# A nanobody against the FAD assembly factor SdhE

The surface of SdhE that this nanobody covered was largely helical, with exposed leucines flanked by charged side chains, and it ran out to the C-terminal end of the chain. The target came from Alphaproteobacteria, and the binder was a 126-residue VHH.

Target sequence: MTGLEGTSAGLDVRRKRNLYRAWHRGMREMDLLMGPFAEARLGDMSEEELDQFEALLDIPDQDLFSYITGTKEMPEDVRLPIYDTLLAFHGDLLKRG

Starting design: QVQLQESGGGLVAAGGSLRLSCAASGNISSFAVMGWYRQAPGKERELVASILLGVITDYADSVKGRFTISRDNAKNTVYLAMASLKPEDTAVYYCAAISIDSYDYRGVDESSYNYWGQGTQVTVSS

Predicted complex (target, then binder):
């Protein structure tokens, strides 16, 4: 699959799987949140950051999106540092003008 | 075809508050980004605030801490709550949006916004 090679070149198996998972969510909104972040950051995430990112990916899309939008309160034990990094990443993209 | 319509503008004394509304004629969830721009007489139009997917926000430095953007999917409306208003905030305020289908995360600027309202005047008197 040449498309994955173009976006995942140089990534180990774990990071390649996470990149795929990030882009293939059950909601388009979640693709747009997780995919770009994964493309930008997976190559330089520490092992601890990868653990946290995988924990976010394991949250069902409906629940995670509800936390992000504020429709449901995010449990404190689920709010990992990587979540704040995800939000900051997108905030920085909006500033680019 | 989706249209955006602003309301809530007007005359307010310095230090006062206003809340602008932007009603969409179509489904607001079809937009990836919505934003508020403003243009004062003789000046270039500038981004004031933007919101991605109803949750991730960004603000111009000049309005941080005073203005809040939010999206209400149930009311199909985006808001700009403005507090501690200054004469320098006097401008026509425009609502704008980027559809999910047109959104490119690698490059967002004013030209990326493919939907625009007609504008609402905000005048802050000293």
């Amino acid at each position: 699959m040449t498309g994955l090679e173009g976006t995942s070149a140089g990534l180990d198996v774990r990071r390649k799987r996470n990149l795929y998972r990030a882009w293939h969510r059950g909601m388009r909104e979640m693709d747009l949140l997780m995919g770009p972040f994964a493309e930008a950051r997976l190559g330089d995430m520490s092992e601890e950051e990868l653990d946290q990112f995988e924990a976010l990916l394991d949250i069902p899309d409906q629940d995670l999106f509800s936390y992000i939008t504020g429709t449901k309160e995010m449990p404190e034990d689920v709010r990992l540092p990587i979540y704040d990094t995800l939000l900051a990443f997108h905030g920085d993209l909006l500033k680019r003008g | 075809q989706v249209q955006l319509q602003e309301s809530g503008g007007g005359l307010v004394a310095a230090g006062g508050s206003l809340r602008l509304s932007c009603a969409a004629s179509g489904n607001i969830s079809s937009f990836a980004v919505m934003g508020w721009y403003r243009q004062a007489p003789g000046k270039e139009r500038e981004l004031v605030a933007s919101i991605l997917l109803g949750v991730i926000t960004d603000y111009a430095d000049s309005v941080k801490g005073r203005f809040t953007i939010s999206r209400d999917n149930a009311k199909n409306t985006v808001y700009l709550a403005m507090a501690s208003l200054k004469p320098e905030d006097t401008a026509v305020y425009y609502c704008a949006a980027i559809s999910i289908d047109s959104y490119d995360y690698r490059g967002v600027d004013e030209s990326s916004y493919n939907y625009w309202g007609q504008g609402t005047q905000v005048t802050v008197s000293s």

Residues were numbered sequentially along each chain, without an antibody numbering scheme. All structures and binding effects were computed rather than measured.

In the starting model, the binder's CDR2 lay across target Glu29, Leu33, Ile68, Thr69, His90, Leu94 and Lys95, with Val33 of CDR1 also touching Leu94. CDR3 reached target Trp23, Arg28, Leu32, Pro36, Glu39 and Leu93. Every edit was made in the binder and compared with the running best, initially the starting design.

## CDR2 and position 105 of CDR3

The predicted change in binding for S50P/I56L was essentially nil. In CDR2, Pro50 packed on target Leu94, which serine had only grazed, and Leu56 added target Leu33 and Ile68 to the existing His90 contact. Binder Asp58 lost Leu94, however. The extra nonpolar contact brought no net benefit, and neither edit was kept.

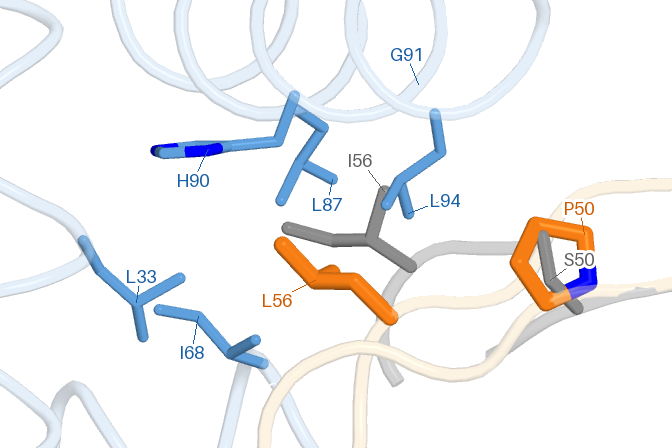
I56L and S50P near target Leu33, Ile68, His90 and Leu94, with old side chains in gray, new ones in orange and target residues in blue. Dashes in these pictures mark polar contacts in a single prediction; a bond that most other predictions lack is treated as absent in the text.

Against the running best, the L53V/Y105S variant roughly tied on predicted affinity. Val53 kept target Glu29 and Leu33 and added Leu32. Ser105 retained only Pro36, giving up Trp23, Leu93 and the tyrosine's hydrogen bond to Glu39. Binder Tyr103 may have compensated by packing on target Pro36 and His90 and hydrogen bonding to the latter. The starting design stayed in place.

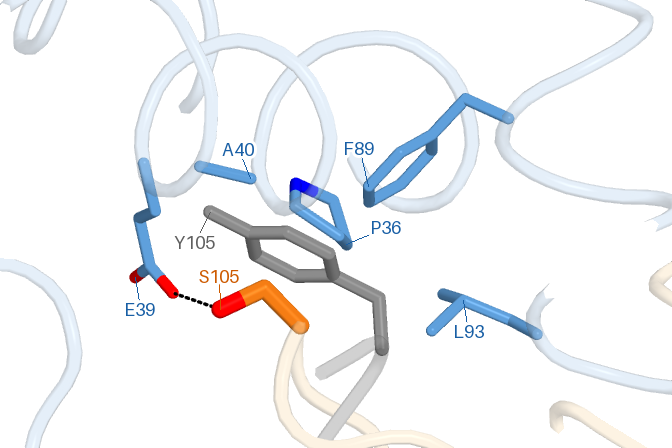
Y105S near target Pro36, Glu39 and Leu93, with the old binder laid onto the new pose.

In the L52I/Y105F variant, modelled recognition of the target was far poorer than in the running best. Binder Leu52 had rested on target His90 and Leu94, and isoleucine moved its branch closer to the backbone. Phenylalanine removed the hydroxyl that had bonded to target Glu39. The complex could not be placed reliably, so neither change could be singled out.

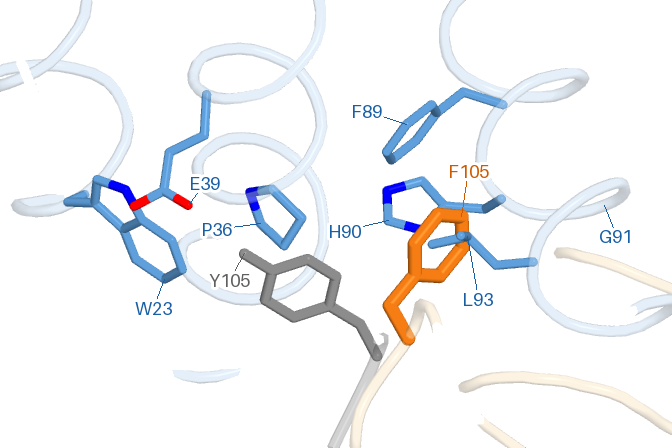
Y105F near target Trp23, Pro36, Glu39 and Leu93, with the variant laid onto the earlier design's pose.

With the running best as the baseline, L53G sharply lowered predicted affinity. Binder Leu53 had packed against target Glu29 and Leu33, and with glycine no dependable binding mode emerged. Since valine had been tolerated in an earlier pair, this position probably needed some nonpolar bulk, although glycine may also have loosened the loop.

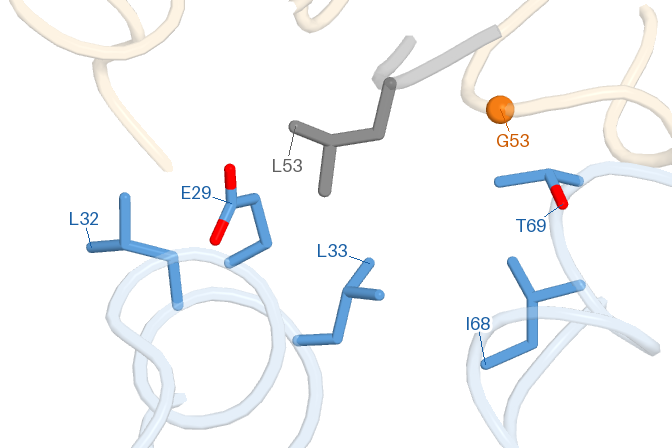
L53G near target Glu29, Leu32 and Leu33.

For I56L/Y105F, the computed change in binding was a decrease. The placement was too uncertain to show what became of the contacts with target His90 and Glu39. Both variants containing Phe105 had now lost ground, while Leu56 had appeared in a tie. That cast suspicion on phenylalanine, but the missing hydroxyl was an incomplete explanation, because the Ser105 variant had lost the same hydrogen bond and held level.

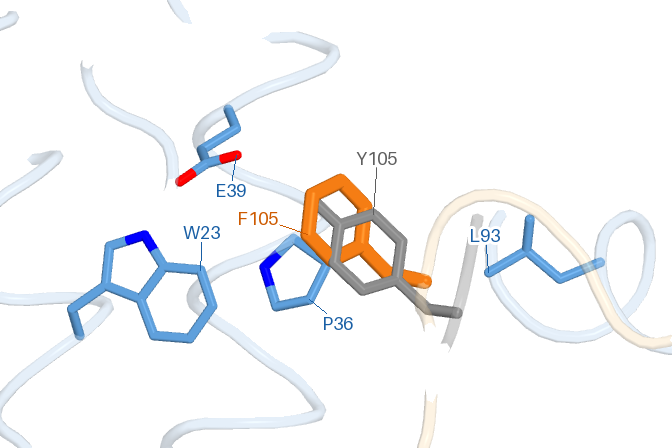
Y105F near target Trp23, Pro36, Glu39 and Leu93.

## CDR3 and the helix bearing Glu29 and Glu39

The I100K variant won on predicted affinity against the running best. Binder Ile100 had packed on target Arg28 and Leu32. Lysine kept Leu32 and reached Glu29, packing against it and forming a salt bridge. A hydrocarbon stem with a positive tip plausibly suited this pairing of a leucine and an acid. Binder Asp58 also gained a salt bridge to target Lys95. I100K was carried forward.

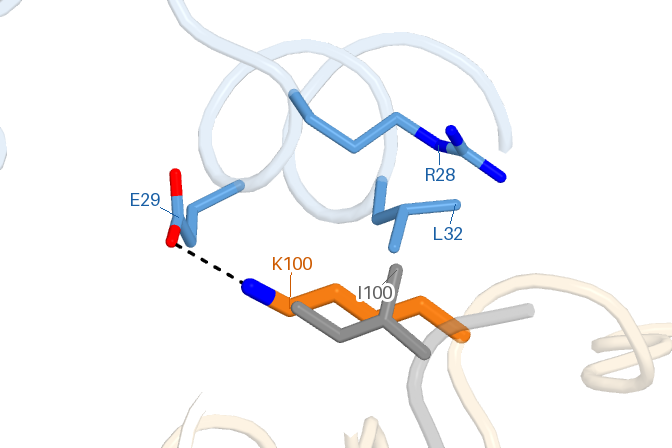
I100K near target Arg28, Glu29 and Leu32.

Modelled recognition improved over the running best in the Y105W/D109G variant. Tyr105 had touched target Trp23 and Pro36 and hydrogen bonded to Glu39. Tryptophan gave up Trp23 and that bond but spread across Pro36, Glu39, Ala40, Phe89 and Leu93, a mostly nonpolar patch suited to a broad ring. Binder Asp109 had only brushed target Arg96 and Gly97, and glycine brushed Gly97 alone. The contacts pointed to tryptophan, though an effect of glycine on loop shape could not be excluded. Both edits joined the running best.

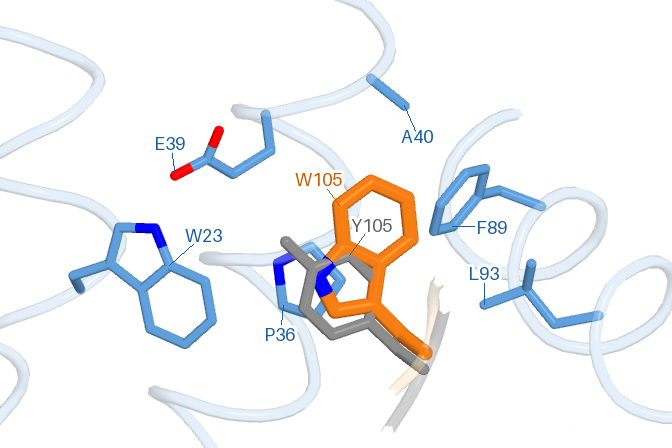
Y105W near target Trp23, Pro36, Glu39, Ala40, Phe89 and Leu93.

Relative to this new baseline, Y103H/V108I greatly reduced predicted affinity. Both original residues had been marginal, with Tyr103 grazing target Leu32 and Leu93, and Val108 grazing Leu93, Arg96 and Gly97. The variant had no trustworthy pose, and such light contacts did not explain so large a loss.

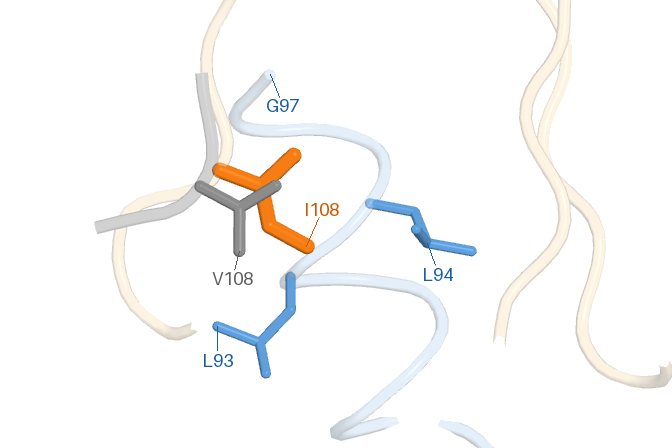
V108I near target Leu93, Leu94 and Gly97.

## CDR2 and the target's C-terminal helix

The predicted change in binding for S50F/T57I was a large decrease. Where serine had skimmed target Leu94, Phe50 packed on Gly91, Leu94 and Lys95. Ile57 made no stable contact, whereas threonine had grazed Leu94. Binder Tyr59 gained a backbone hydrogen bond to Lys95 and Val108 reached Leu94, but Asp58 lost Leu94. The ring may have disturbed the fit of its neighbours, although T57I could have contributed.

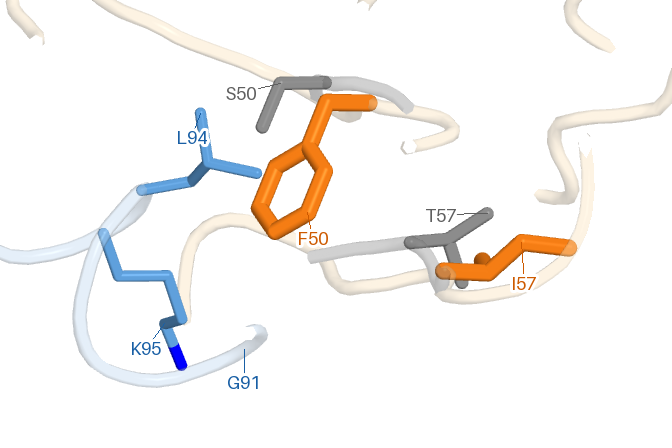
S50F and T57I near target Gly91, Leu94 and Lys95.

Compared with the running best, the L53V/I56W variant lost heavily on predicted affinity. Leu53 had covered target Glu29, Leu32 and Leu33, and Ile56 had rested on His90. No reliable complex was obtained. Val53 had been tolerated on an earlier background, which made the bulk of Trp56 the likelier cause, though it was never tested alone.

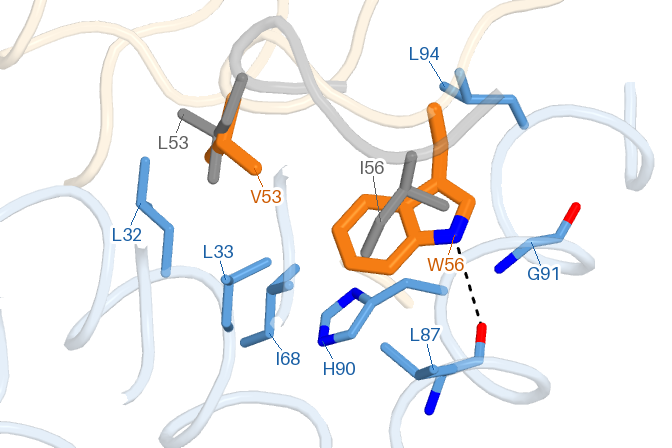
I56W and L53V near target Leu32, Leu33, Ile68 and His90.

In the S50Y/D58S variant, computed recognition was much poorer than in the running best. Tyr50 packed on target Gly91 and Leu93 and hydrogen bonded to the backbone from His90 to Leu93. Ser58 touched and bonded to Gly91, giving up aspartate's packing on Leu94 and Lys95 and its salt bridge to Lys95. Binder Val33 and Leu52 also lost Leu94, while Leu47 picked it up. The new hydrogen bonds apparently did not repay the disrupted packing around that leucine.

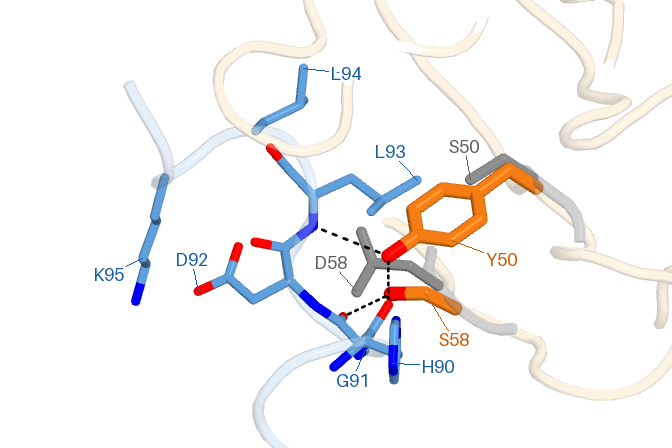
S50Y and D58S near the target stretch from His90 to Lys95.

## Charged positions in CDR3 and the surroundings of Leu94

Taking the running best as the baseline, K100Y lowered predicted affinity. Tyrosine still packed on target Arg28 and Leu32 but lost both the packing and the salt bridge with Glu29. Like the original isoleucine, it was uncharged and ranked below lysine, supporting the inference that pairing with Glu29 mattered. Lys100 was retained.

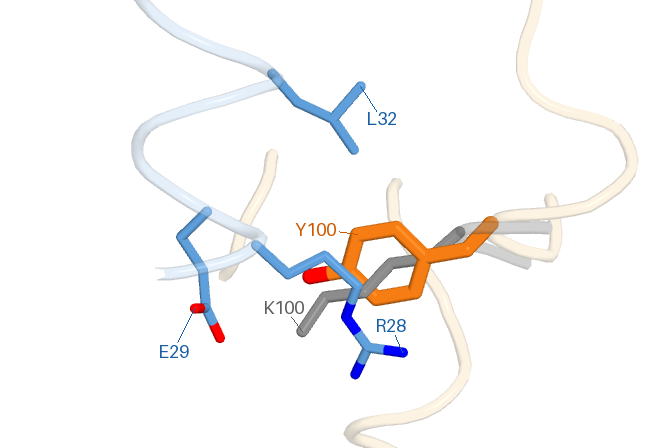
K100Y near target Arg28, Glu29 and Leu32.

For S50N/R106Y, the modelled change in binding was a decrease. Asn50 packed more closely on target Leu94 than serine had. In CDR3, Arg106 had formed a salt bridge with target Glu39, whereas tyrosine merely brushed Arg96. The adjacent Trp105 also lost target Ala40, Phe89 and Leu93. Arginine may therefore have helped seat the tryptophan, though the paired edits left this uncertain.

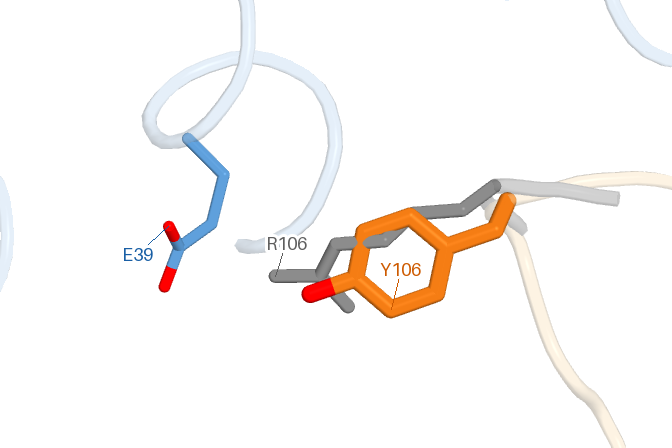
R106Y near target Glu39.

Against the running best, the D58Y/V108L variant came out ahead on predicted affinity. Tyr58 kept the packing on target Leu94 and Lys95 without the salt bridge, and Leu108 packed on Leu93 and Leu94, where valine had made only glancing contacts. Binder Tyr37 gained a hydrogen bond to the backbone of target Gly97, Trp105 gained one to Glu39, and binder Lys64 no longer sat near the like-charged Lys95. Fuller coverage of the two leucines was a plausible reason, with the credit undivided. Both edits were carried forward.

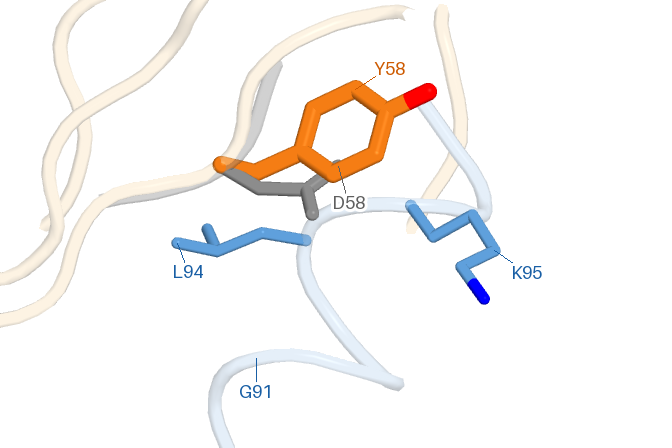
D58Y near target Gly91, Leu94 and Lys95.

Predicted recognition in the K100R/Y103P variant fell far below that of the running best. Arg100 preserved the salt bridge to target Glu29, added a backbone hydrogen bond to Arg28 and packed on Phe65 instead of Glu29 and Leu32. Pro103 only grazed Arg28. The pose shifted, moving binder Leu53 from target Glu29 and Leu32 toward Phe65, Ile68 and Thr69, and breaking the Tyr37 bond to Gly97. Proline may have reshaped CDR3, but whichever edit was responsible, the salt bridge alone was insufficient.

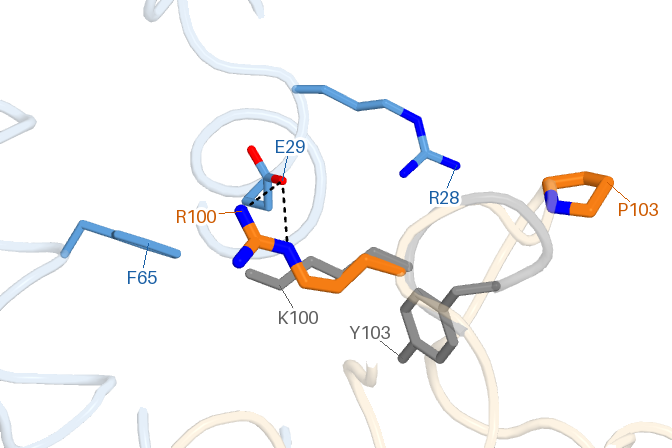
K100R and Y103P near target Arg28, Glu29 and Phe65, with the old binder laid onto the new pose.

With the running best as the reference, S50V/Y58W lowered predicted affinity. Val50 packed on target Leu94, and Trp58 touched Leu94 and Lys95 as tyrosine had. Binder Ile56 gained Leu94, and Tyr113 packed on and bonded to target Gly97, but Val33 lost Leu94 and Tyr37 lost its bond to Gly97. The added bulk seemed to rearrange the contacts without improving them, and neither edit was kept.

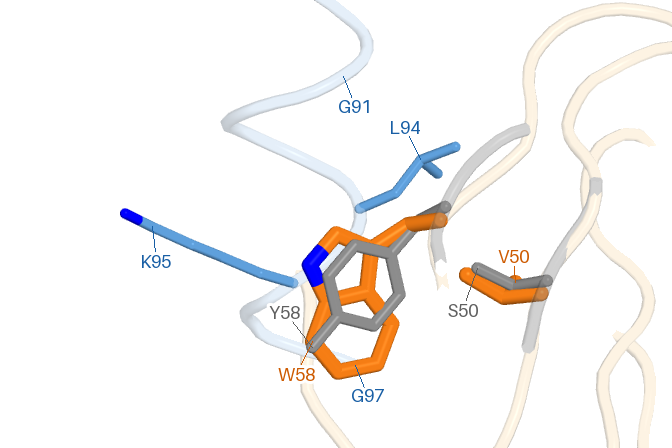
Y58W and S50V near target Gly91, Leu94, Lys95 and Gly97.

## The complex as a whole

The overall best design carried D58Y/I100K/Y105W/V108L/D109G. Its predicted binding was far better than that of the starting design, and its interface was modelled with confidence.

Final design: QVQLQESGGGLVAAGGSLRLSCAASGNISSFAVMGWYRQAPGKERELVASILLGVITYYADSVKGRFTISRDNAKNTVYLAMASLKPEDTAVYYCAAISKDSYDWRGLGESSYNYWGQGTQVTVSS

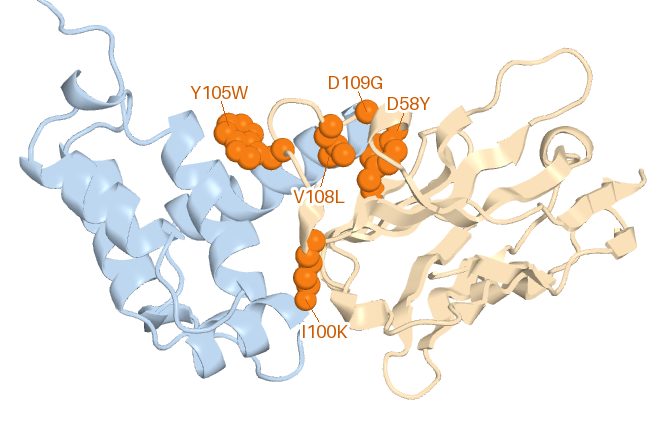
The whole final complex, with the target in pale blue, the binder in pale orange and the side chains that differ from the start as orange spheres.

## What this target wants from a binder

The predictions favored nonpolar coverage of target Leu94, supplied by binder Val33, Leu52, Tyr58 and Leu108, with Leu108 also covering Leu93. They favored keeping the aliphatic residues of CDR2: Leu53 on target Glu29, Leu32 and Leu33, Val55 on Phe65, Ile68 and Thr69, and Leu52 and Ile56 on His90. Framework Tyr37 and Leu47 met the target's terminal Gly97.

In CDR3, the favored arrangement was a broad aromatic ring between positive charges. Trp105 covered target Pro36, Ala40, Phe89 and Leu93, while Lys100 paired with Glu29 and Arg106 with Glu39. The evidence was cleanest for Lys100, which was tested alone.

The predictions argued against glycine at binder position 53 and an uncharged residue at 100. More tentatively, since these came from paired edits, they disfavored aromatic rings at 50, tryptophan at 56 or 58, phenylalanine at 105, and replacing Tyr103 or Arg106. No variant that replaced Ser50 improved predicted binding, although each added contact there, so new contacts were best judged alongside what happened to the rest of the interface.